Client: My target is a molybdopterin-binding oxidoreductase from Nostoc: MNEFDQSLEDQSMNYVGMIAKFPLGVHDLKSFITPENHLFVLCHLGIPDIDIEQWRLKISGLVEQSLELSYQNLLSLEYRELTIFHQCSGNPLEPKVPTRTISNVTWGGVSLREILNQLQVKPEARYVWFAGTDRGAYEGVSSDSYIKDIPIAKALDNDVLLAYKLNGEFLSAERGFPLRLVVPGYYGTNFVKWLSHIYVTDRRSPGPFTTTFYNDRVGGDDATLKPVWEVAPESVIVHPSQNELLYLQPQTFSGWAWASKGIQSVDVSTDGGITWQAVEVEARLQYAWQRFTFQWTPPTPGQYSLMSRATDYDGAIQPIQQERNAVYIVAVTVKETTVKESKPFTVAE

My starting minibinder is: MDLYDVLDLNEEKLKKLREFVDKQDLTDEQKEEIYEVIDDFADHLDKRDKGKLDYRGLNPGNSTFGYVNKLYDIIVYDYGVDEDEFFDALFG

Consultant: Every structure here, and every gain, loss or tie, is computed rather than measured.

Client: Binder Ser63 rests against target Glu139, and Val68, in helix 3, against target Phe22. Does S63H+V68F disrupt association?

Consultant: Yes, severe disruption is predicted. No reliable bound arrangement emerges, so contacts cannot explain it. Either larger side chain might crowd the interface. The start remains the current lead.

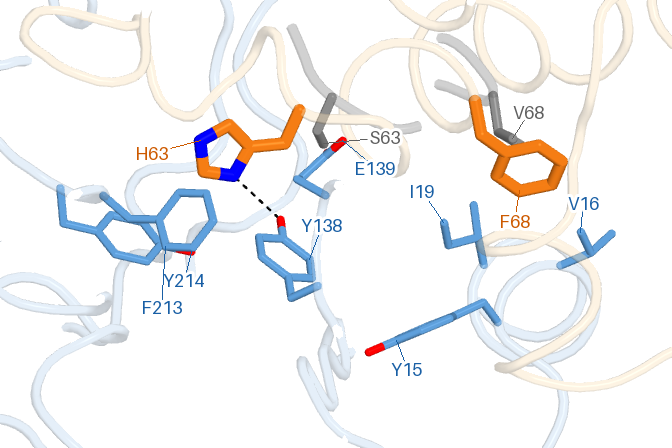
S63H+V68F near target Tyr138, Glu139 and Phe213, with old side chains gray, new ones orange and target residues blue. Throughout, dashed lines are the polar contacts of just the one model drawn; the text counts only contacts that most of the models share.

Client: Binder Leu3 touches target Ile19, Val41 and Glu174, while binder Asp73 salt-bridges target Arg100. Might L3I+D73R bind more poorly?

Consultant: No; predicted binding is similar. Ile3 only grazes the target, and Arg73 loses the bridge but lies against target Val97 and Thr99. The contacts don't explain why these losses cost so little. Neither substitution is kept.

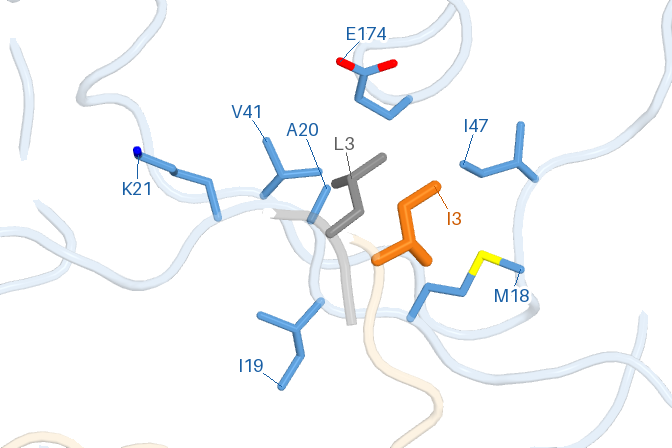
L3I near target Ile19, Val41 and Glu174.

Client: Binder loop residue Asn59 brushes target Ser89, Gly90 and Asn91. Would ordering N59L give me a better binder?

Consultant: No, a far worse one is predicted, with no dependable placement on the target. Perhaps the loop needs polar asparagine to hold its shape; its light contacts don't settle that.

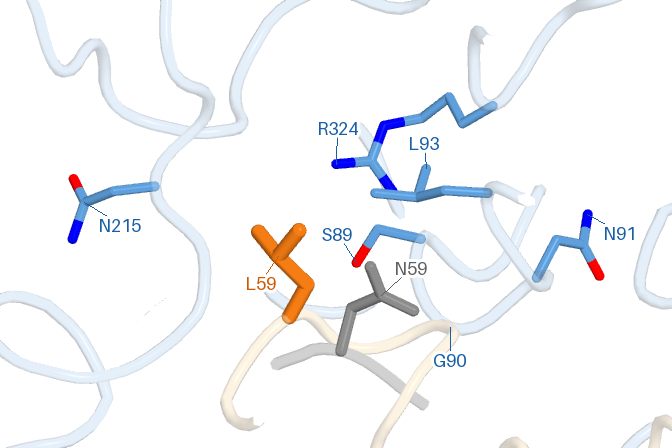
N59L near target Ser89, Gly90 and Asn91.

Client: Phe65, in binder helix 3, nestles against target Ala20, Phe22, Leu42 and Thr101. Tell me plainly whether F65D helps or harms binding.

Consultant: Neither, really, as modelled. Asp65 keeps target Leu42 and hydrogen-bonds to Tyr138, though near the like-charged Glu139. The binder shifts, which may offset losing the ring. The current lead stays.

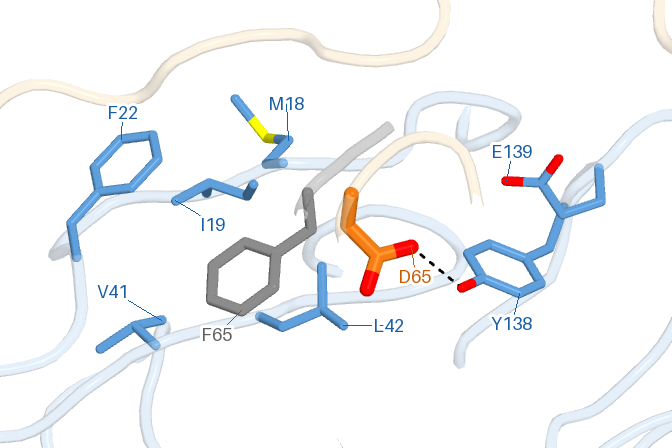
F65D near target Phe22, Leu42, Tyr138 and Glu139.

Client: Leu7, in the binder's opening loop, touches target Gly17. Does L7D bind more tightly or more loosely than the current lead?

Consultant: Far more tightly, by prediction, and this design becomes the current lead. Asp7 keeps that contact and adds a backbone hydrogen bond with target Met18, although binder Gly61 loses one with target Gly90. Aspartate may suit a partly exposed position and help the backbones pair.

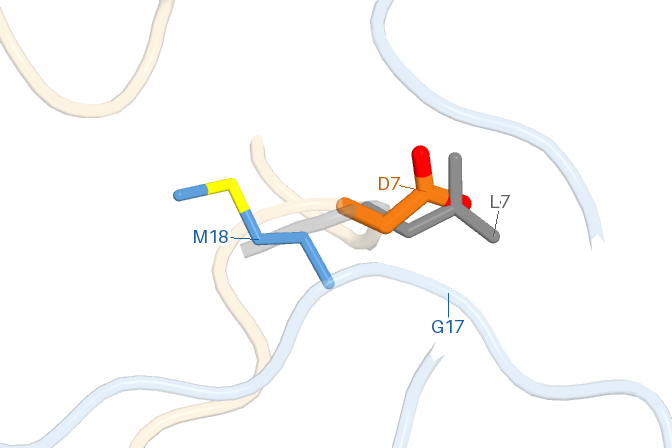
L7D beside target Gly17 and Met18.

Client: Tyr77, in binder helix 3, leans on target Pro98 and Gln242. Is binding better after Y77F, or not?

Consultant: Not better; it is predicted to be about unchanged. Phe77 retains only the Gln242 contact, suggesting the hydroxyl adds little here. Tyrosine stays.

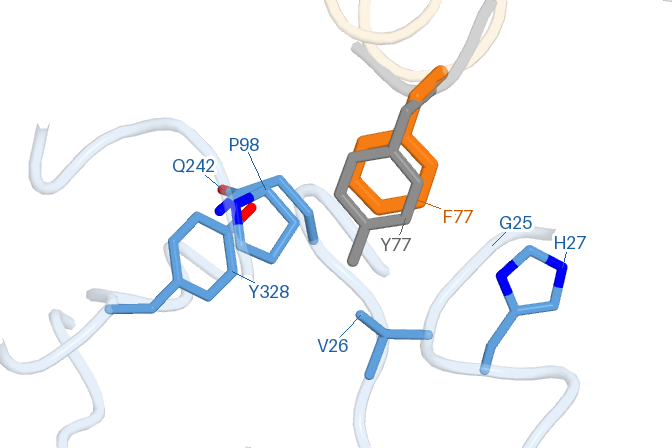
Y77F near target Pro98 and Gln242.

Client: Binder Val6 pairs backbones with target Met18 and touches Phe22; Arg48, in binder helix 2, meets target Glu139. Does V6L+R48L disrupt association?

Consultant: No, predicted association is promoted, and both join the current lead. Leu6 keeps its contacts and also reaches target Ala20, while Leu48 still meets Glu139. Fuller hydrophobic packing may outweigh binder Asp7 losing its backbone bond, but neither substitution can be credited alone.

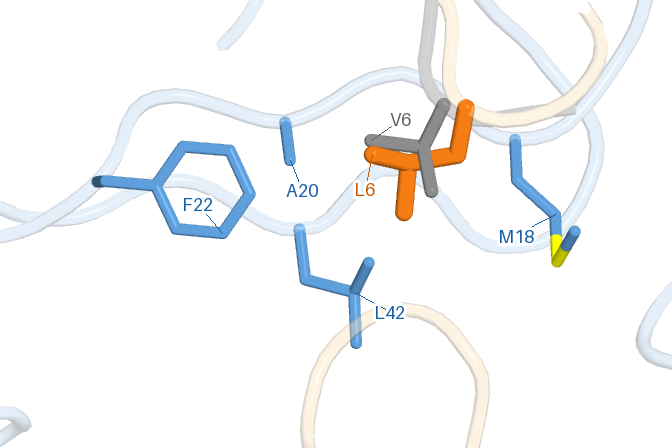
V6L among target Met18, Ala20 and Phe22.

Client: Binder Leu6 now covers target Met18, Ala20 and Phe22, and binder loop residue Leu53 touches target Glu139. Might L6Y+L53H bind more poorly?

Consultant: Yes, much poorer binding is expected. Tyr6 keeps the backbone bond, but both it and binder Tyr4 lose Phe22, and His53 scarcely reaches Glu139. The tyrosine may be too bulky, the histidine too polar, or both.

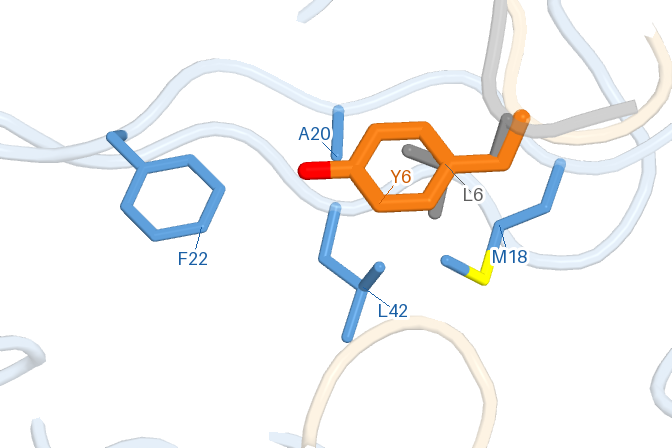
L6Y among target Met18, Ala20 and Phe22.

Client: Binder Phe65 still occupies the patch around target Phe22, while Ile74, in the same helix, makes no lasting target contact. Would ordering F65Y+I74V give me a better binder?

Consultant: No, an equivalent one is predicted. Tyr65 touches the same four target residues as phenylalanine, so there seems to be room for a hydroxyl but little reward. Neither is kept.

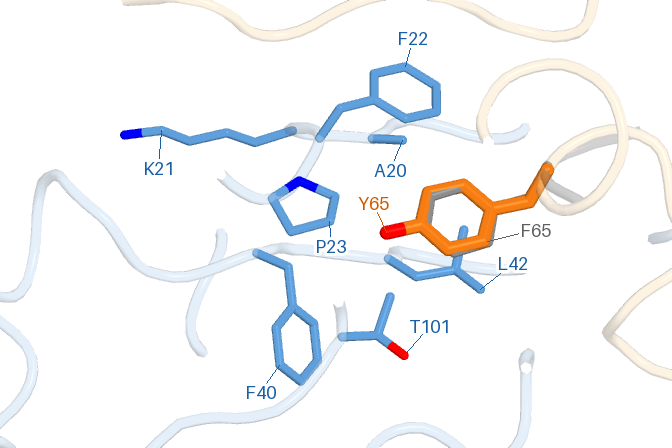
F65Y among target Ala20, Phe22, Leu42 and Thr101.

Client: In the binder's loops, Asp2 grazes target Ala20 and Lys21, and Leu58 sits against target Glu139 and Phe213. Tell me plainly whether D2S+L58I helps or harms.

Consultant: It harms predicted binding. Ser2 remains peripheral, while Ile58 loses Glu139 and only skims Phe213. Branching nearer the backbone may spoil the fit, though Ser2 could contribute.

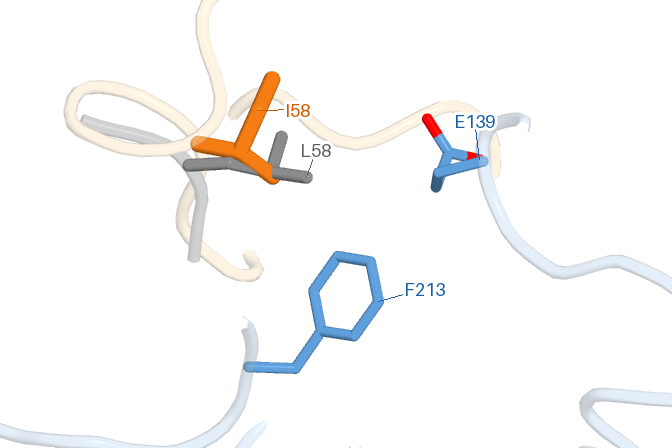
L58I beside target Glu139 and Phe213.

Client: Binder Leu58 keeps those two contacts, then, and Tyr72, in helix 3, lies against target Arg100. Does L58R+Y72W bind more tightly or more loosely?

Consultant: Neither; it is expected to bind about as well. Arg58 trades its packing for a salt bridge with target Glu139, and Trp72 touches target Gly25 as well as Arg100. Gains and losses may cancel. The current lead stays.

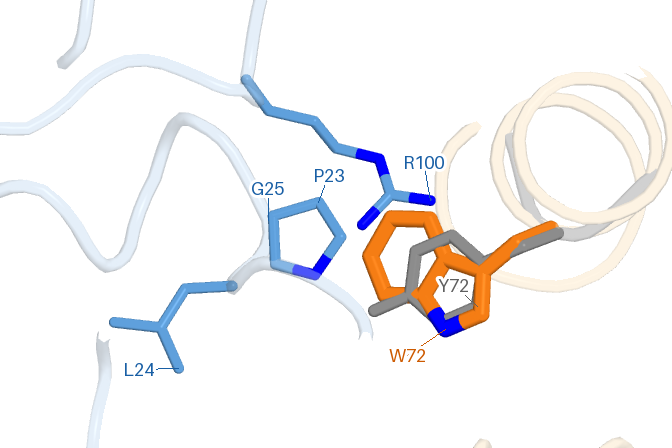
Y72W near target Gly25 and Arg100.

Client: Binder Asp2 skims target Ala20 and Lys21, and binder Leu53 rests on target Glu139. Is binding better after D2Q+L53E, or not?

Consultant: Not; it's predicted to be worse. Gln2 stays marginal, and Glu53 has no stable target contact. Repulsion from Glu139 is plausible, although the two substitutions' effects aren't separated.

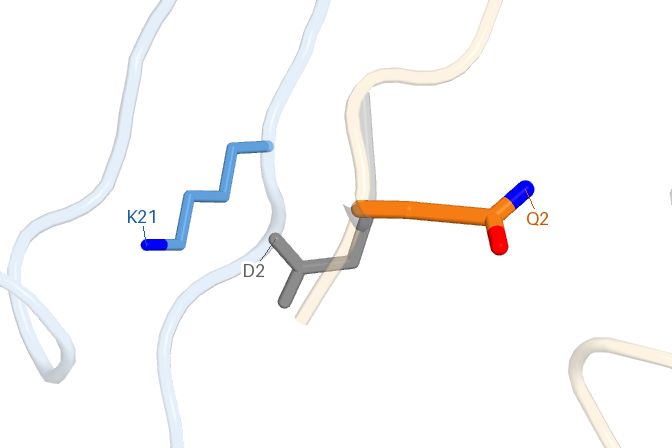
D2Q beside target Lys21.

Client: With binder Leu58 against target Glu139 and Phe213, and binder Tyr72 against target Arg100, does L58F+Y72Q disrupt association?

Consultant: No, predicted association is promoted, and both are kept. Phe58 retains both contacts, while Gln72 hydrogen-bonds to target Arg100 and the Pro23 backbone. Binder Tyr77 also gains a hydrogen bond to the backbone of target Gly25. Aromatic packing, the added polar bonds or both could be responsible.

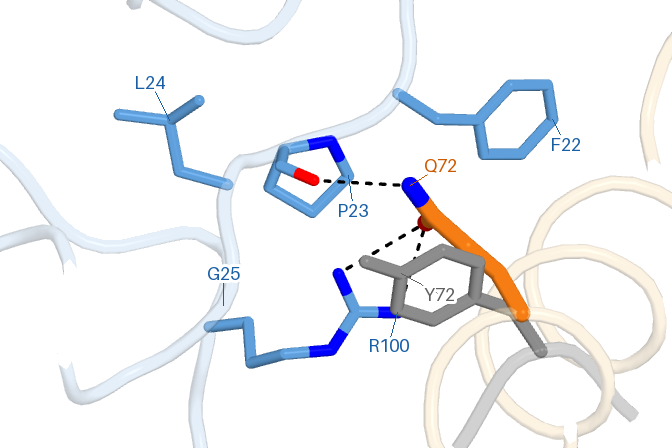
Y72Q near target Pro23, Gly25 and Arg100.

Client: Which design ranks best overall?

Consultant: V6L+L7D+R48L+L58F+Y72Q, predicted to bind far better than the start: MDLYDLDDLNEEKLKKLREFVDKQDLTDEQKEEIYEVIDDFADHLDKLDKGKLDYRGFNPGNSTFGYVNKLQDIIVYDYGVDEDEFFDALFG

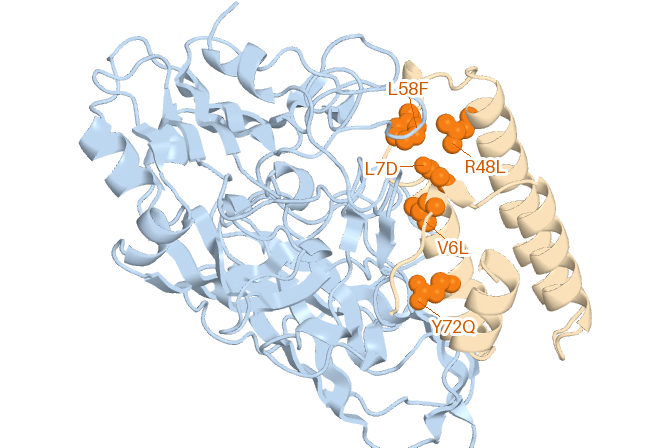
The final complex, with the target pale blue, the binder pale orange and side chains differing from the start as orange spheres.

Client: What does this target want from a binder?

Consultant: The predictions favor backbone pairing of binder Tyr4 and Leu6 with target Ala20 and Met18, with aspartate at binder position 7, the only substitution to improve the ranking alone. Hydrophobic side chains surround target Phe22, though binder position 65 tolerates both tyrosine and aspartate.

Around target Glu139 and Phe213, they favor packing by binder Leu48, Leu53, Tyr55 and Phe58, with hydrogen bonds from binder His44 and Thr64. Near target Arg100, they favor polar partners such as binder Gln72.

They argue against leucine replacing binder Asn59. Judging from paired substitutions only, they also disfavor bulky rings at binder positions 6, 63 and 68, histidine or glutamate at 53, and isoleucine at 58.